# Single substitutions in a nanobody directed at a RelE/StbE toxin

The target is a bacterial mRNA interferase toxin of the RelE/StbE family, part of a type II toxin-antitoxin system. The binder is a 116-residue nanobody.

Target sequence: MTRVDLSPIKKELYKLPSFIILKLYRWIDGVEKDGIEEMRKIPGFHDEPLKGKRSGTRSIRLNRSYRAIYSEHSENDLEIICIEEVNKHEY

Starting nanobody: QVQLVESGGGLVQPGGRLRLSCAASGFTFSIKMVQWYRQSPGTERELVAAIELRYGFTDYGDSVKGRFTISRDNAKTTVYLEMNSLKPEDTATYYCSAITRSGIYWGRGTQVTVSS

A model of the two together, with the target as the first chain:
């Protein structure tokens, strides 16, 4: 069973454009329904591991400007996906 | 048929209070977030308050912090905006919106007028 935890970004969530919030929730629903391994197969999200100080986390692209950074945890047969940040990145 | 209906607007004196309601009906999938916006003629819509329905997180625009409270009923089909210590600057059309996995939906708005 997989659950997504939004707690780390609660203060920033309302600063995001509504279409980014929508896209994030579509990804969240997919992760909780199909699991993180299946969601990583979707090319449009560009799910990649991060390096350096963010090592141990992964990123997805919500669009060309916005990325979400997440970590994975296991607890009592429950996989927890924590959304750590959502950042705007100018390309 | 998906519908958001705002109610509770009206004319009130400065320092008064109103409670707005945003009633959702016809949604076949969960609403993730409800936001209240307001708009005065000639201005852009301003985010007033928001509630994230999965965890209950809330946030407010700076101009209304401490005066307005957003909340939800137990069924999460109605979201409220309690407006206290109203000022003439709060005069606007207030809109609710719902973010779902299928899209972003808007109500038609309710007028709030704060005047002596």

The site on the target is mostly helical. It presents hydrophobic and aromatic side chains, including Leu13, Tyr14, Ile21, Leu22 and Tyr25, alongside the polar Ser18 and the charged Lys10, Arg26, Asp29 and Glu32. A strand from Arg3 to Asp5 and the following loop residues, Leu6 and Ser7, complete it. Numbering is sequential along each chain and follows no antibody scheme.

All structures and binding effects described here are computed, not measured. Each step makes one substitution in the working design, the best design so far, and is compared with it.

## 1. Phenylalanine 57 to tryptophan

Changing phenylalanine 57 to tryptophan in CDR2 is predicted to be advantageous. Both rings lie against the target's Leu6, Ser7 and Lys10, and both residues form a backbone hydrogen bond to its Tyr14. The binder's Glu52 loses a backbone hydrogen bond to that tyrosine. No new partner explains the gain, though the larger indole may cover the same surface more fully. Trp57 enters the working design.

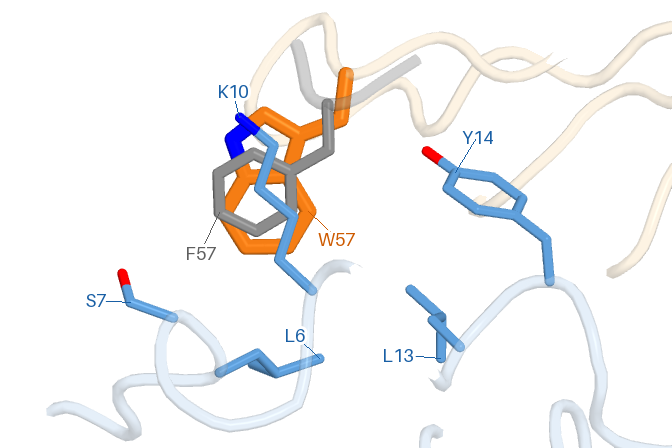
Phenylalanine 57 to tryptophan near target Leu6, Ser7, Lys10, Leu13 and Tyr14, with the old side chain in gray, the new one in orange and target residues in blue. Only one of the repeated predictions is pictured each time, with dashes for its possible hydrogen bonds; only those that persist from model to model count as bonds in the text.

## 2. Tryptophan 57 to threonine

The substitution of tryptophan 57 to threonine is predicted to be strongly damaging. Threonine keeps the contact with target Lys10 and the backbone bond to Tyr14, and even adds a second hydrogen bond to Tyr14. However, it no longer reaches Leu6 or Ser7. The extra polar contact appears to be poor compensation for the lost ring, and Trp57 stays.

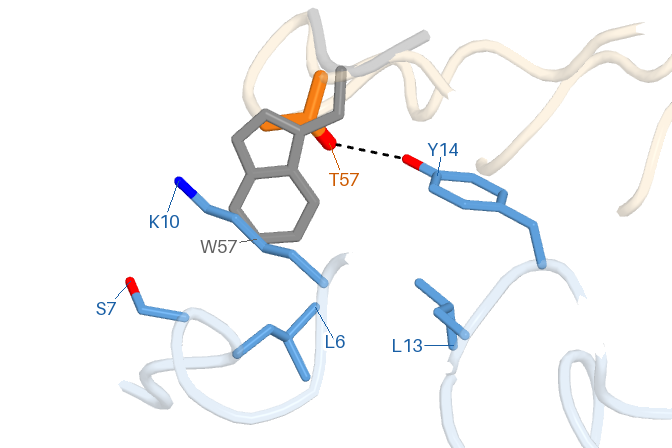
Tryptophan 57 to threonine, with target Leu6, Ser7, Lys10, Leu13 and Tyr14.

## 3. Glutamate 52 to methionine

In CDR2, glutamate 52 to methionine is also predicted to be strongly damaging. Glutamate rests against the target's Tyr14 and Tyr25 and hydrogen-bonds to Tyr25. Methionine contacts Leu6, Leu13 and Tyr25, but loses Tyr14 and the hydrogen bond. Nearby, binder Arg54 loses its bond to the backbone of target Val4, and binder Tyr55 its packing with Leu6. The tyrosine hydroxyl probably needs a polar partner despite its hydrophobic surroundings. Glu52 is retained.

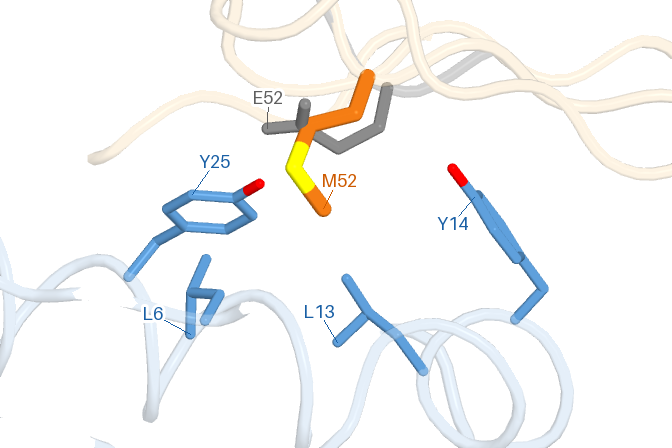
Glutamate 52 to methionine, with target Leu6, Leu13, Tyr14 and Tyr25.

## 4. Tryptophan 57 to methionine

For tryptophan 57 to methionine, the predicted effect is strongly damaging. Like threonine, methionine holds on to target Lys10 and the backbone bond to Tyr14 while giving up Leu6 and Ser7. Hydrophobic character alone therefore seems insufficient. Only the two aromatic residues reach the target's loop, which suggests that a broad, flat side chain is what fits here. The working design keeps Trp57.

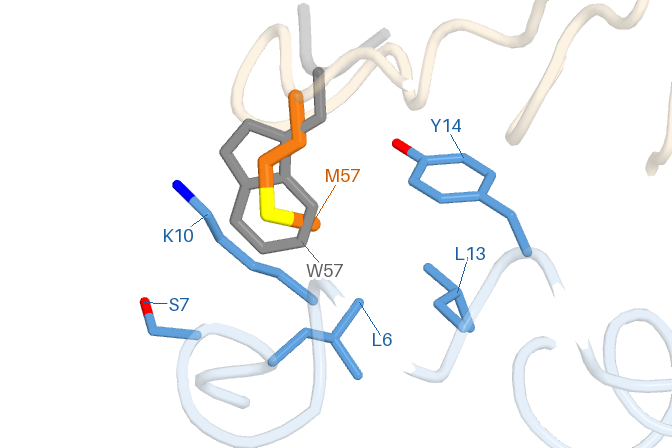
Tryptophan 57 to methionine beside target Leu6, Ser7, Lys10, Leu13 and Tyr14.

## 5. Isoleucine 99 to lysine

Converting isoleucine 99 to lysine in CDR3 is predicted to be severely damaging. Isoleucine sits against the target's Ser18, Ile21 and Leu22, whereas lysine misses Ile21 and brings a charge to a largely nonpolar patch. Binder Glu52 regains its backbone bond to target Tyr14, and binder Arg101 now touches target Asp29. These gains apparently do not offset the poorer fit and the likely cost of stripping water from a charged group. Ile99 stays.

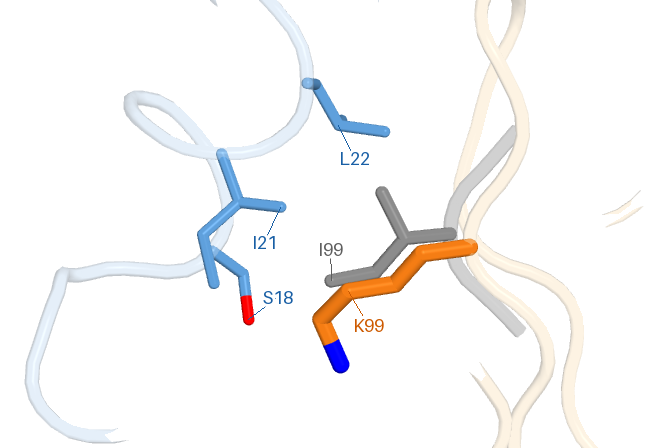
Isoleucine 99 to lysine, with target Ser18, Ile21 and Leu22.

## 6. Arginine 54 to lysine

Arginine 54 to lysine, in CDR2, is predicted to be tolerated, with no clear change. Arginine forms a salt bridge with target Glu32 and a hydrogen bond to the Val4 backbone. Lysine makes neither and lies near the like charge of target Arg3. Binder Tyr55 also loses its bond to Val4 and its packing with Leu6. The contacts would suggest a penalty, so these interactions may contribute less than they appear to. With no gain, Arg54 remains.

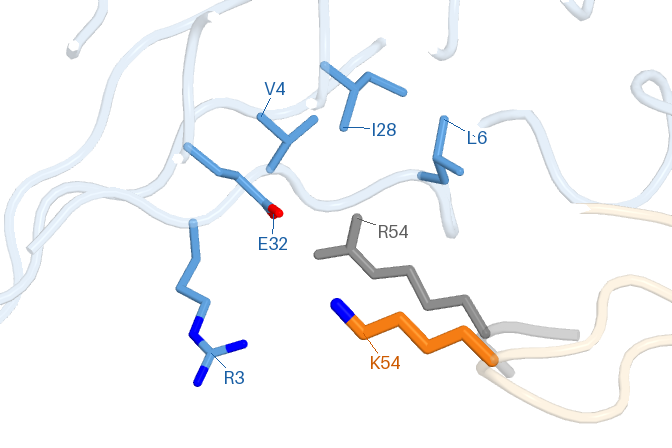
Arginine 54 to lysine, with target Arg3, Val4, Leu6, Ile28 and Glu32.

## 7. Glycine 103 to aspartate

The CDR3 substitution glycine 103 to aspartate is predicted to be neutral. Glycine only grazes the target's Leu22 and Arg26, and aspartate grazes Leu22 alone. The added carboxylate forms no salt bridge with Arg26 and probably stays in solvent at the rim of the interface. The working design is unchanged.

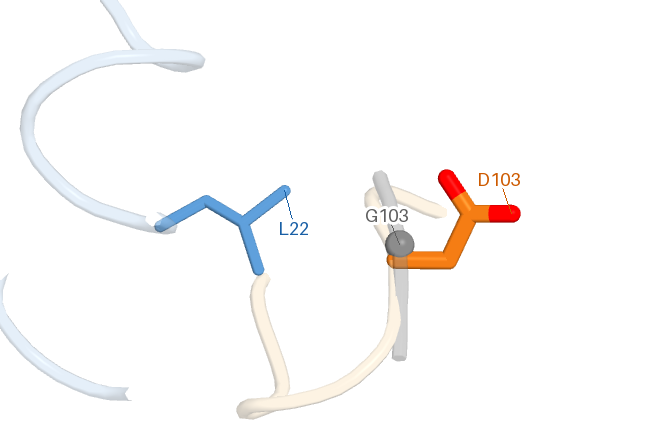
Glycine 103 to aspartate next to target Leu22.

## 8. Arginine 101 to serine

Changing arginine 101 to serine in CDR3 is predicted to be advantageous. Arginine's only steady contact is a backbone hydrogen bond to target Arg26. Serine preserves it, settles against Arg26 and adds a hydrogen bond to target Asp29. A small, uncharged hydroxyl plausibly suits this spot because it can bond to the carboxylate without placing another positive charge beside Arg26. Ser101 joins Trp57 in the working design.

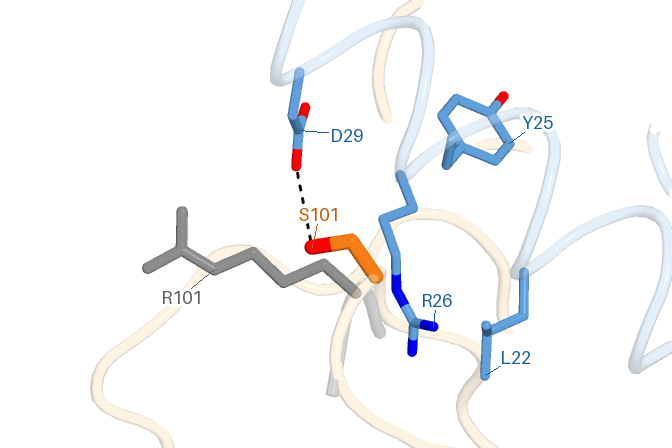
Arginine 101 to serine, with target Leu22, Tyr25, Arg26 and Asp29.

## 9. Alanine 50 to valine

Alanine 50 to valine, in CDR2, is predicted to be tolerated without benefit. Either side chain contacts target Tyr14, and with valine the binder's Glu52 loses a contact with target Leu13. There seems to be room for a slightly larger nonpolar group, but the added bulk finds no new partner. Ala50 is kept.

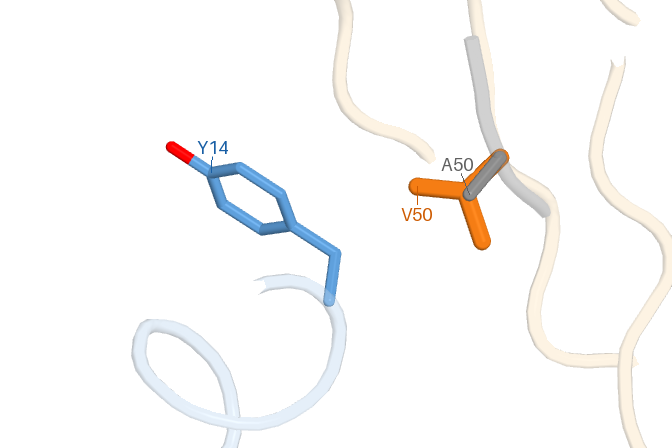
Alanine 50 to valine against target Tyr14.

## 10. Lysine 32 to aspartate

In CDR1, lysine 32 to aspartate is predicted to be strongly damaging. Lysine lies along target Tyr25 and forms a salt bridge with target Asp29. Aspartate still touches Tyr25 but puts a negative charge next to Asp29, so attraction probably turns into repulsion. Other contacts are lost too: binder Arg54 and Tyr55 no longer bond to the backbones of target Val4 and Leu6, and binder Ser101 stops packing against Arg26. Lys32 stays.

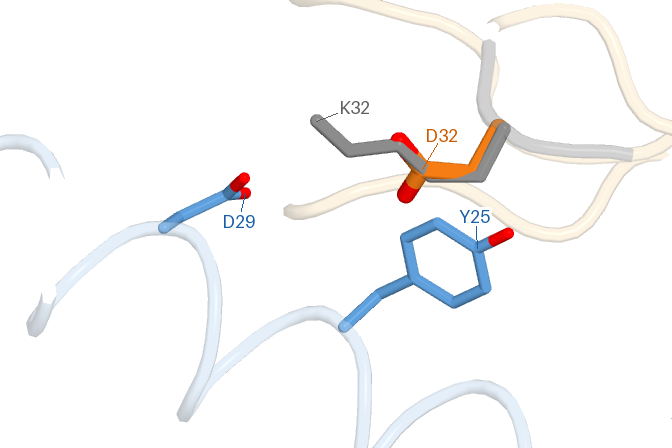
Lysine 32 to aspartate, with target Tyr25 and Asp29.

## 11. Aspartate 59 to serine

No appreciable change is predicted for aspartate 59 to serine in CDR2. Both residues rest against target Tyr14, and the only contact lost is between binder Glu52 and target Leu13. Aspartate has no salt bridge here to give up, which may explain why its charge is dispensable. The substitution is not carried forward.

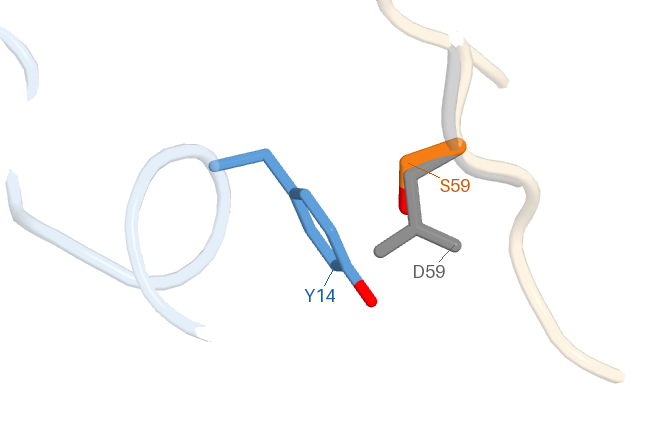
Aspartate 59 to serine beside target Tyr14.

## 12. Serine 101 to lysine

The substitution of serine 101 to lysine is predicted to be damaging. Lysine keeps the backbone bond to target Arg26 and touches both Arg26 and Asp29. It loses serine's hydrogen bond to Asp29, however, and forms no salt bridge in its place. As with the original arginine, a long, positive side chain seems poorly suited to a position next to Arg26. Ser101 is retained.

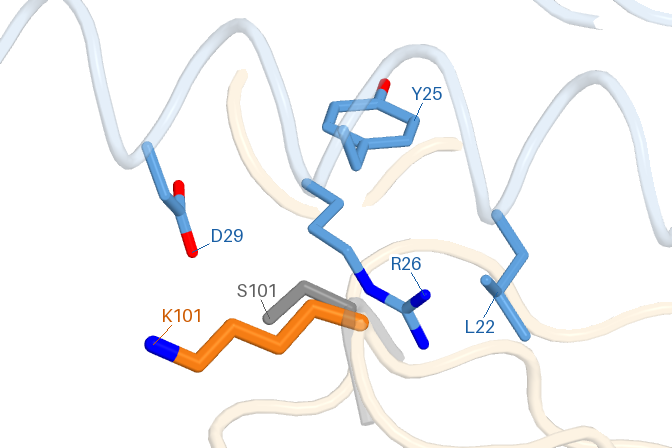
Serine 101 to lysine, with target Leu22, Tyr25, Arg26 and Asp29.

## 13. Serine 101 to aspartate

Serine 101 to aspartate is likewise predicted to be damaging. Only the backbone bond to target Arg26 survives, while the packing against Arg26 and the hydrogen bond to Asp29 both disappear. A carboxylate cannot normally donate a hydrogen bond to another carboxylate, and this one does not pair with the arginine. Of the residues tried here, only serine bonds to Asp29, which may account for its advantage. It stays in the working design.

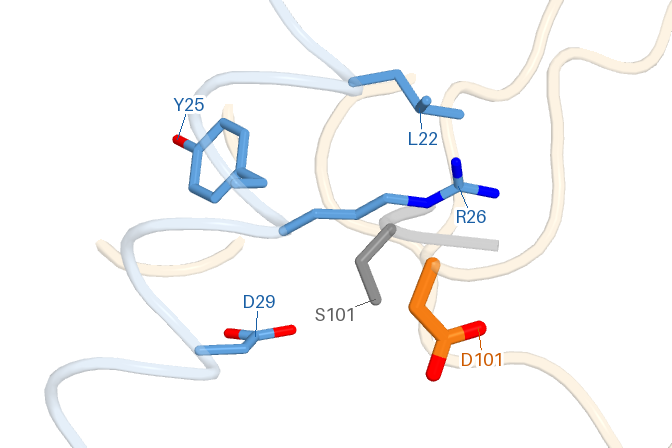
Serine 101 to aspartate, with target Leu22, Tyr25, Arg26 and Asp29.

## 14. Threonine 58 to isoleucine

In CDR2, threonine 58 to isoleucine is predicted to be tolerated, with little effect. Although Thr58 has a backbone hydrogen bond to target Tyr14 in the starting design, it only brushes that residue in the working design. Isoleucine does the same, so the added hydrophobic surface probably has nothing to cover. Thr58 remains.

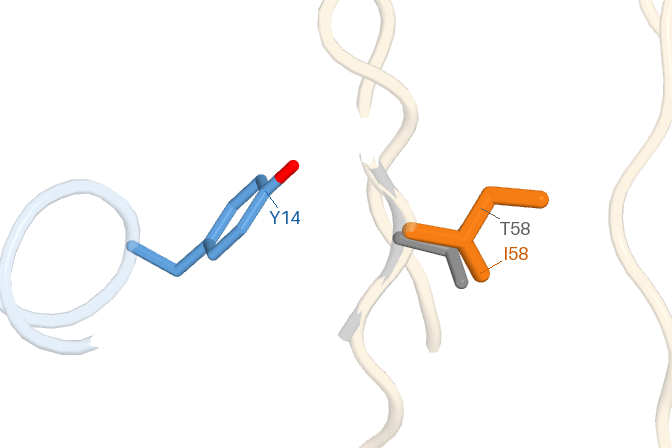
Threonine 58 to isoleucine near target Tyr14.

## 15. Lysine 32 to asparagine

Changing lysine 32 to asparagine is predicted to be damaging, though less so than aspartate. Asparagine maintains contact with target Tyr25 but cannot form the salt bridge to Asp29. Binder Arg54 now pairs with Asp29, while it and binder Tyr55 lose their bonds to the backbones of target Val4 and Leu6. The order at position 32, positive ahead of neutral ahead of negative, supports a role for charge complementarity with Asp29. Lys32 is kept.

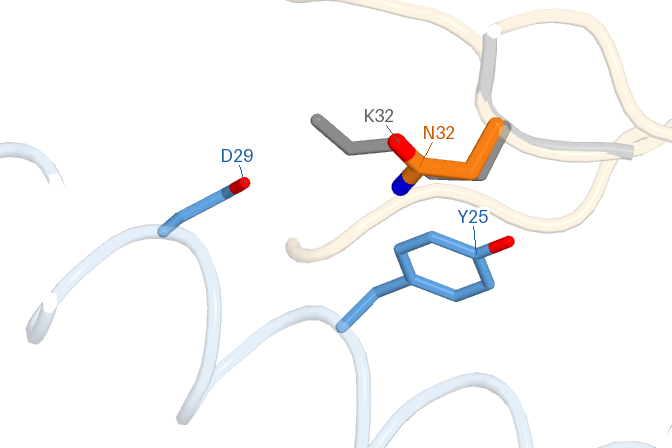
Lysine 32 to asparagine, with target Tyr25 and Asp29.

## 16. Phenylalanine 29 to serine

The predicted effect of phenylalanine 29 to serine, in CDR1, is neutral. Neither residue makes a lasting contact with the target, and the one difference at the interface is that binder Ser101 now touches target Tyr25. Phenylalanine at this position often supports the CDR1 loop, so the result should not be taken to mean that folding is unaffected. The working design retains Phe29.

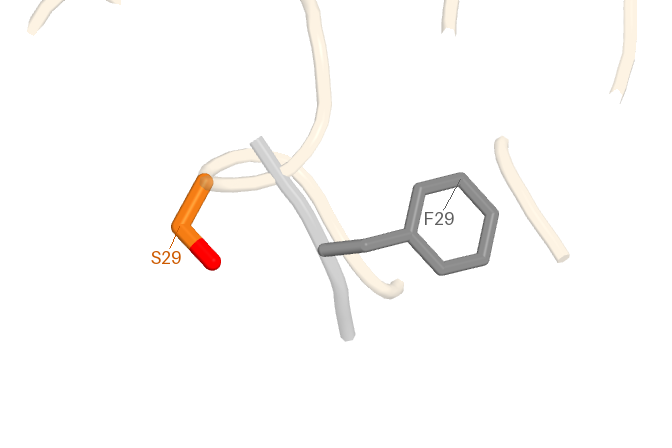
Phenylalanine 29 to serine, with the old binder laid onto the new pose and no target residue close enough to be drawn.

## 17. Isoleucine 99 to phenylalanine

Isoleucine 99 to phenylalanine is predicted to be damaging. The ring contacts the target's Ser18 and Ile21 but loses Leu22, and a new contact between binder Met33 and target Tyr25 does not make up the difference. The penalty is milder than for lysine, consistent with a preference for nonpolar residues. Shape seems to matter as well, since only the branched isoleucine engages both Ile21 and Leu22. Ile99 stays.

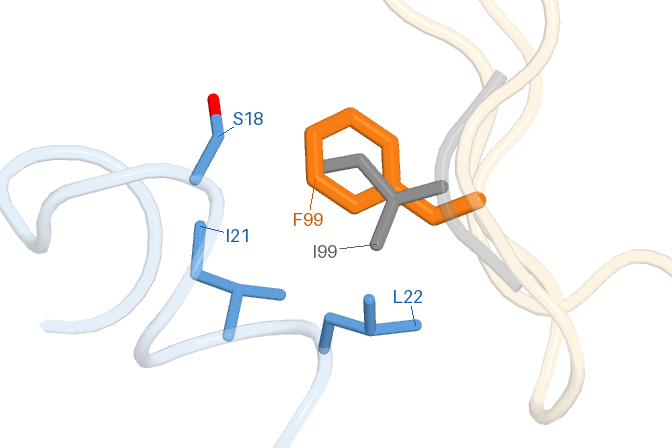
Isoleucine 99 to phenylalanine, with target Ser18, Ile21 and Leu22.

## 18. Threonine 58 to serine

Threonine 58 to serine is predicted to be tolerated and leaves the design about level. Serine, like threonine and isoleucine, makes only glancing contact with target Tyr14. The similar results for a smaller polar residue and a larger nonpolar one suggest that this side chain contributes little to the interface. Thr58 is left in place.

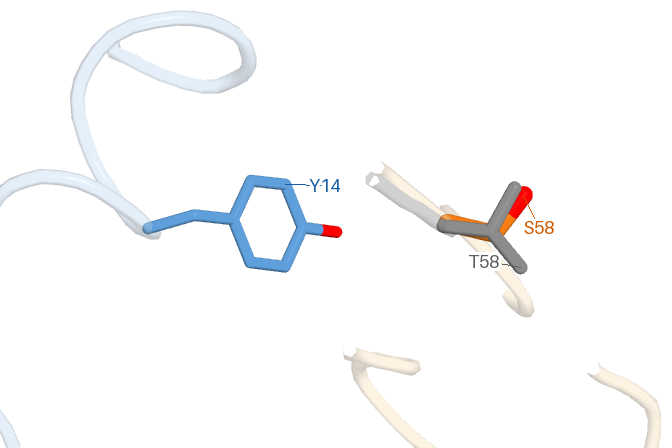
Threonine 58 to serine near target Tyr14.

## 19. Serine 102 to glutamate

In CDR3, serine 102 to glutamate is predicted to be neutral. Both residues lie at the fringe of the target's Leu22 and Arg26, and glutamate forms no salt bridge with the arginine. As at binder position 103, an acid placed near Arg26 brings no benefit, probably because it remains exposed to water. The substitution is not adopted.

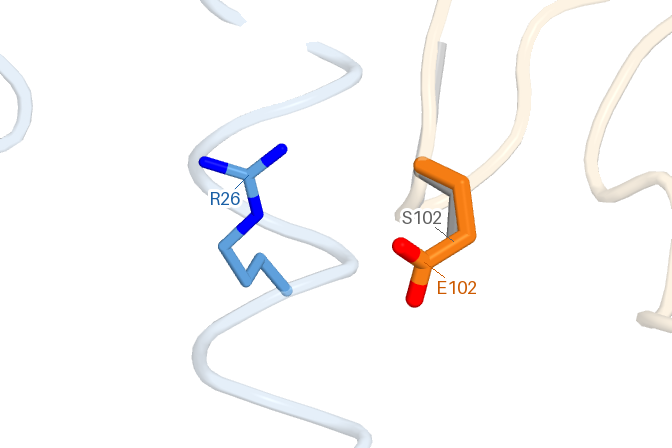
Serine 102 to glutamate next to target Arg26.

## The resulting design

The best design carries two substitutions, phenylalanine 57 to tryptophan and arginine 101 to serine. It is predicted to be a large improvement over the starting nanobody, and its interface is modelled with confidence.

Final nanobody: QVQLVESGGGLVQPGGRLRLSCAASGFTFSIKMVQWYRQSPGTERELVAAIELRYGWTDYGDSVKGRFTISRDNAKTTVYLEMNSLKPEDTATYYCSAITSSGIYWGRGTQVTVSS

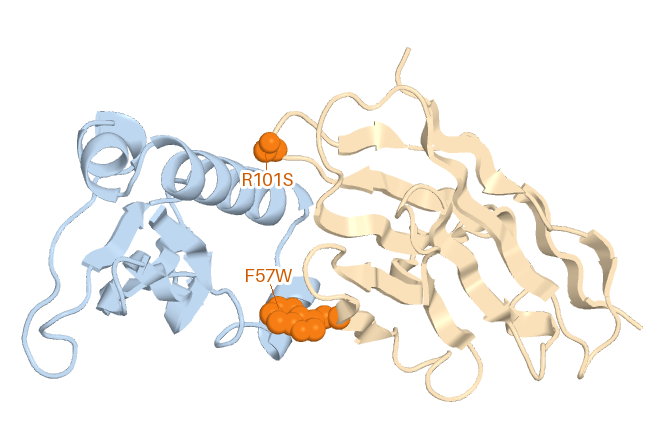
The whole final complex, with the target in pale blue, the binder in pale orange and the side chains that differ from the start as orange spheres.

## What the target wants from a binder

The predictions favor two well-fitted hydrophobic side chains. One is a large aromatic at binder position 57, preferably tryptophan, which in the final model covers the target's Leu6, Ser7, Lys10 and Leu13. The other is a branched aliphatic residue at position 99, where isoleucine meets the target's Ser18, Ile21 and Leu22.

They also favor three specific polar interactions: a glutamate at binder position 52 that hydrogen-bonds to target Tyr25, a lysine at 32 that pairs with target Asp29, and a small, neutral donor at 101, here serine, that bonds to the same aspartate.

Binder positions 29, 50, 54, 58, 59, 102 and 103 accept the substitutions tried with no predicted gain. Binder Met33, Gln35, Tyr55 and Ile104 also contact the target but are not varied, so their preferences are unknown.

The changes to avoid, according to the predictions, are removing the ring at binder position 57, putting a charge or a ring at 99, making 52 nonpolar, placing a charge of either sign at 101, and removing or, worse, reversing the positive charge at 32.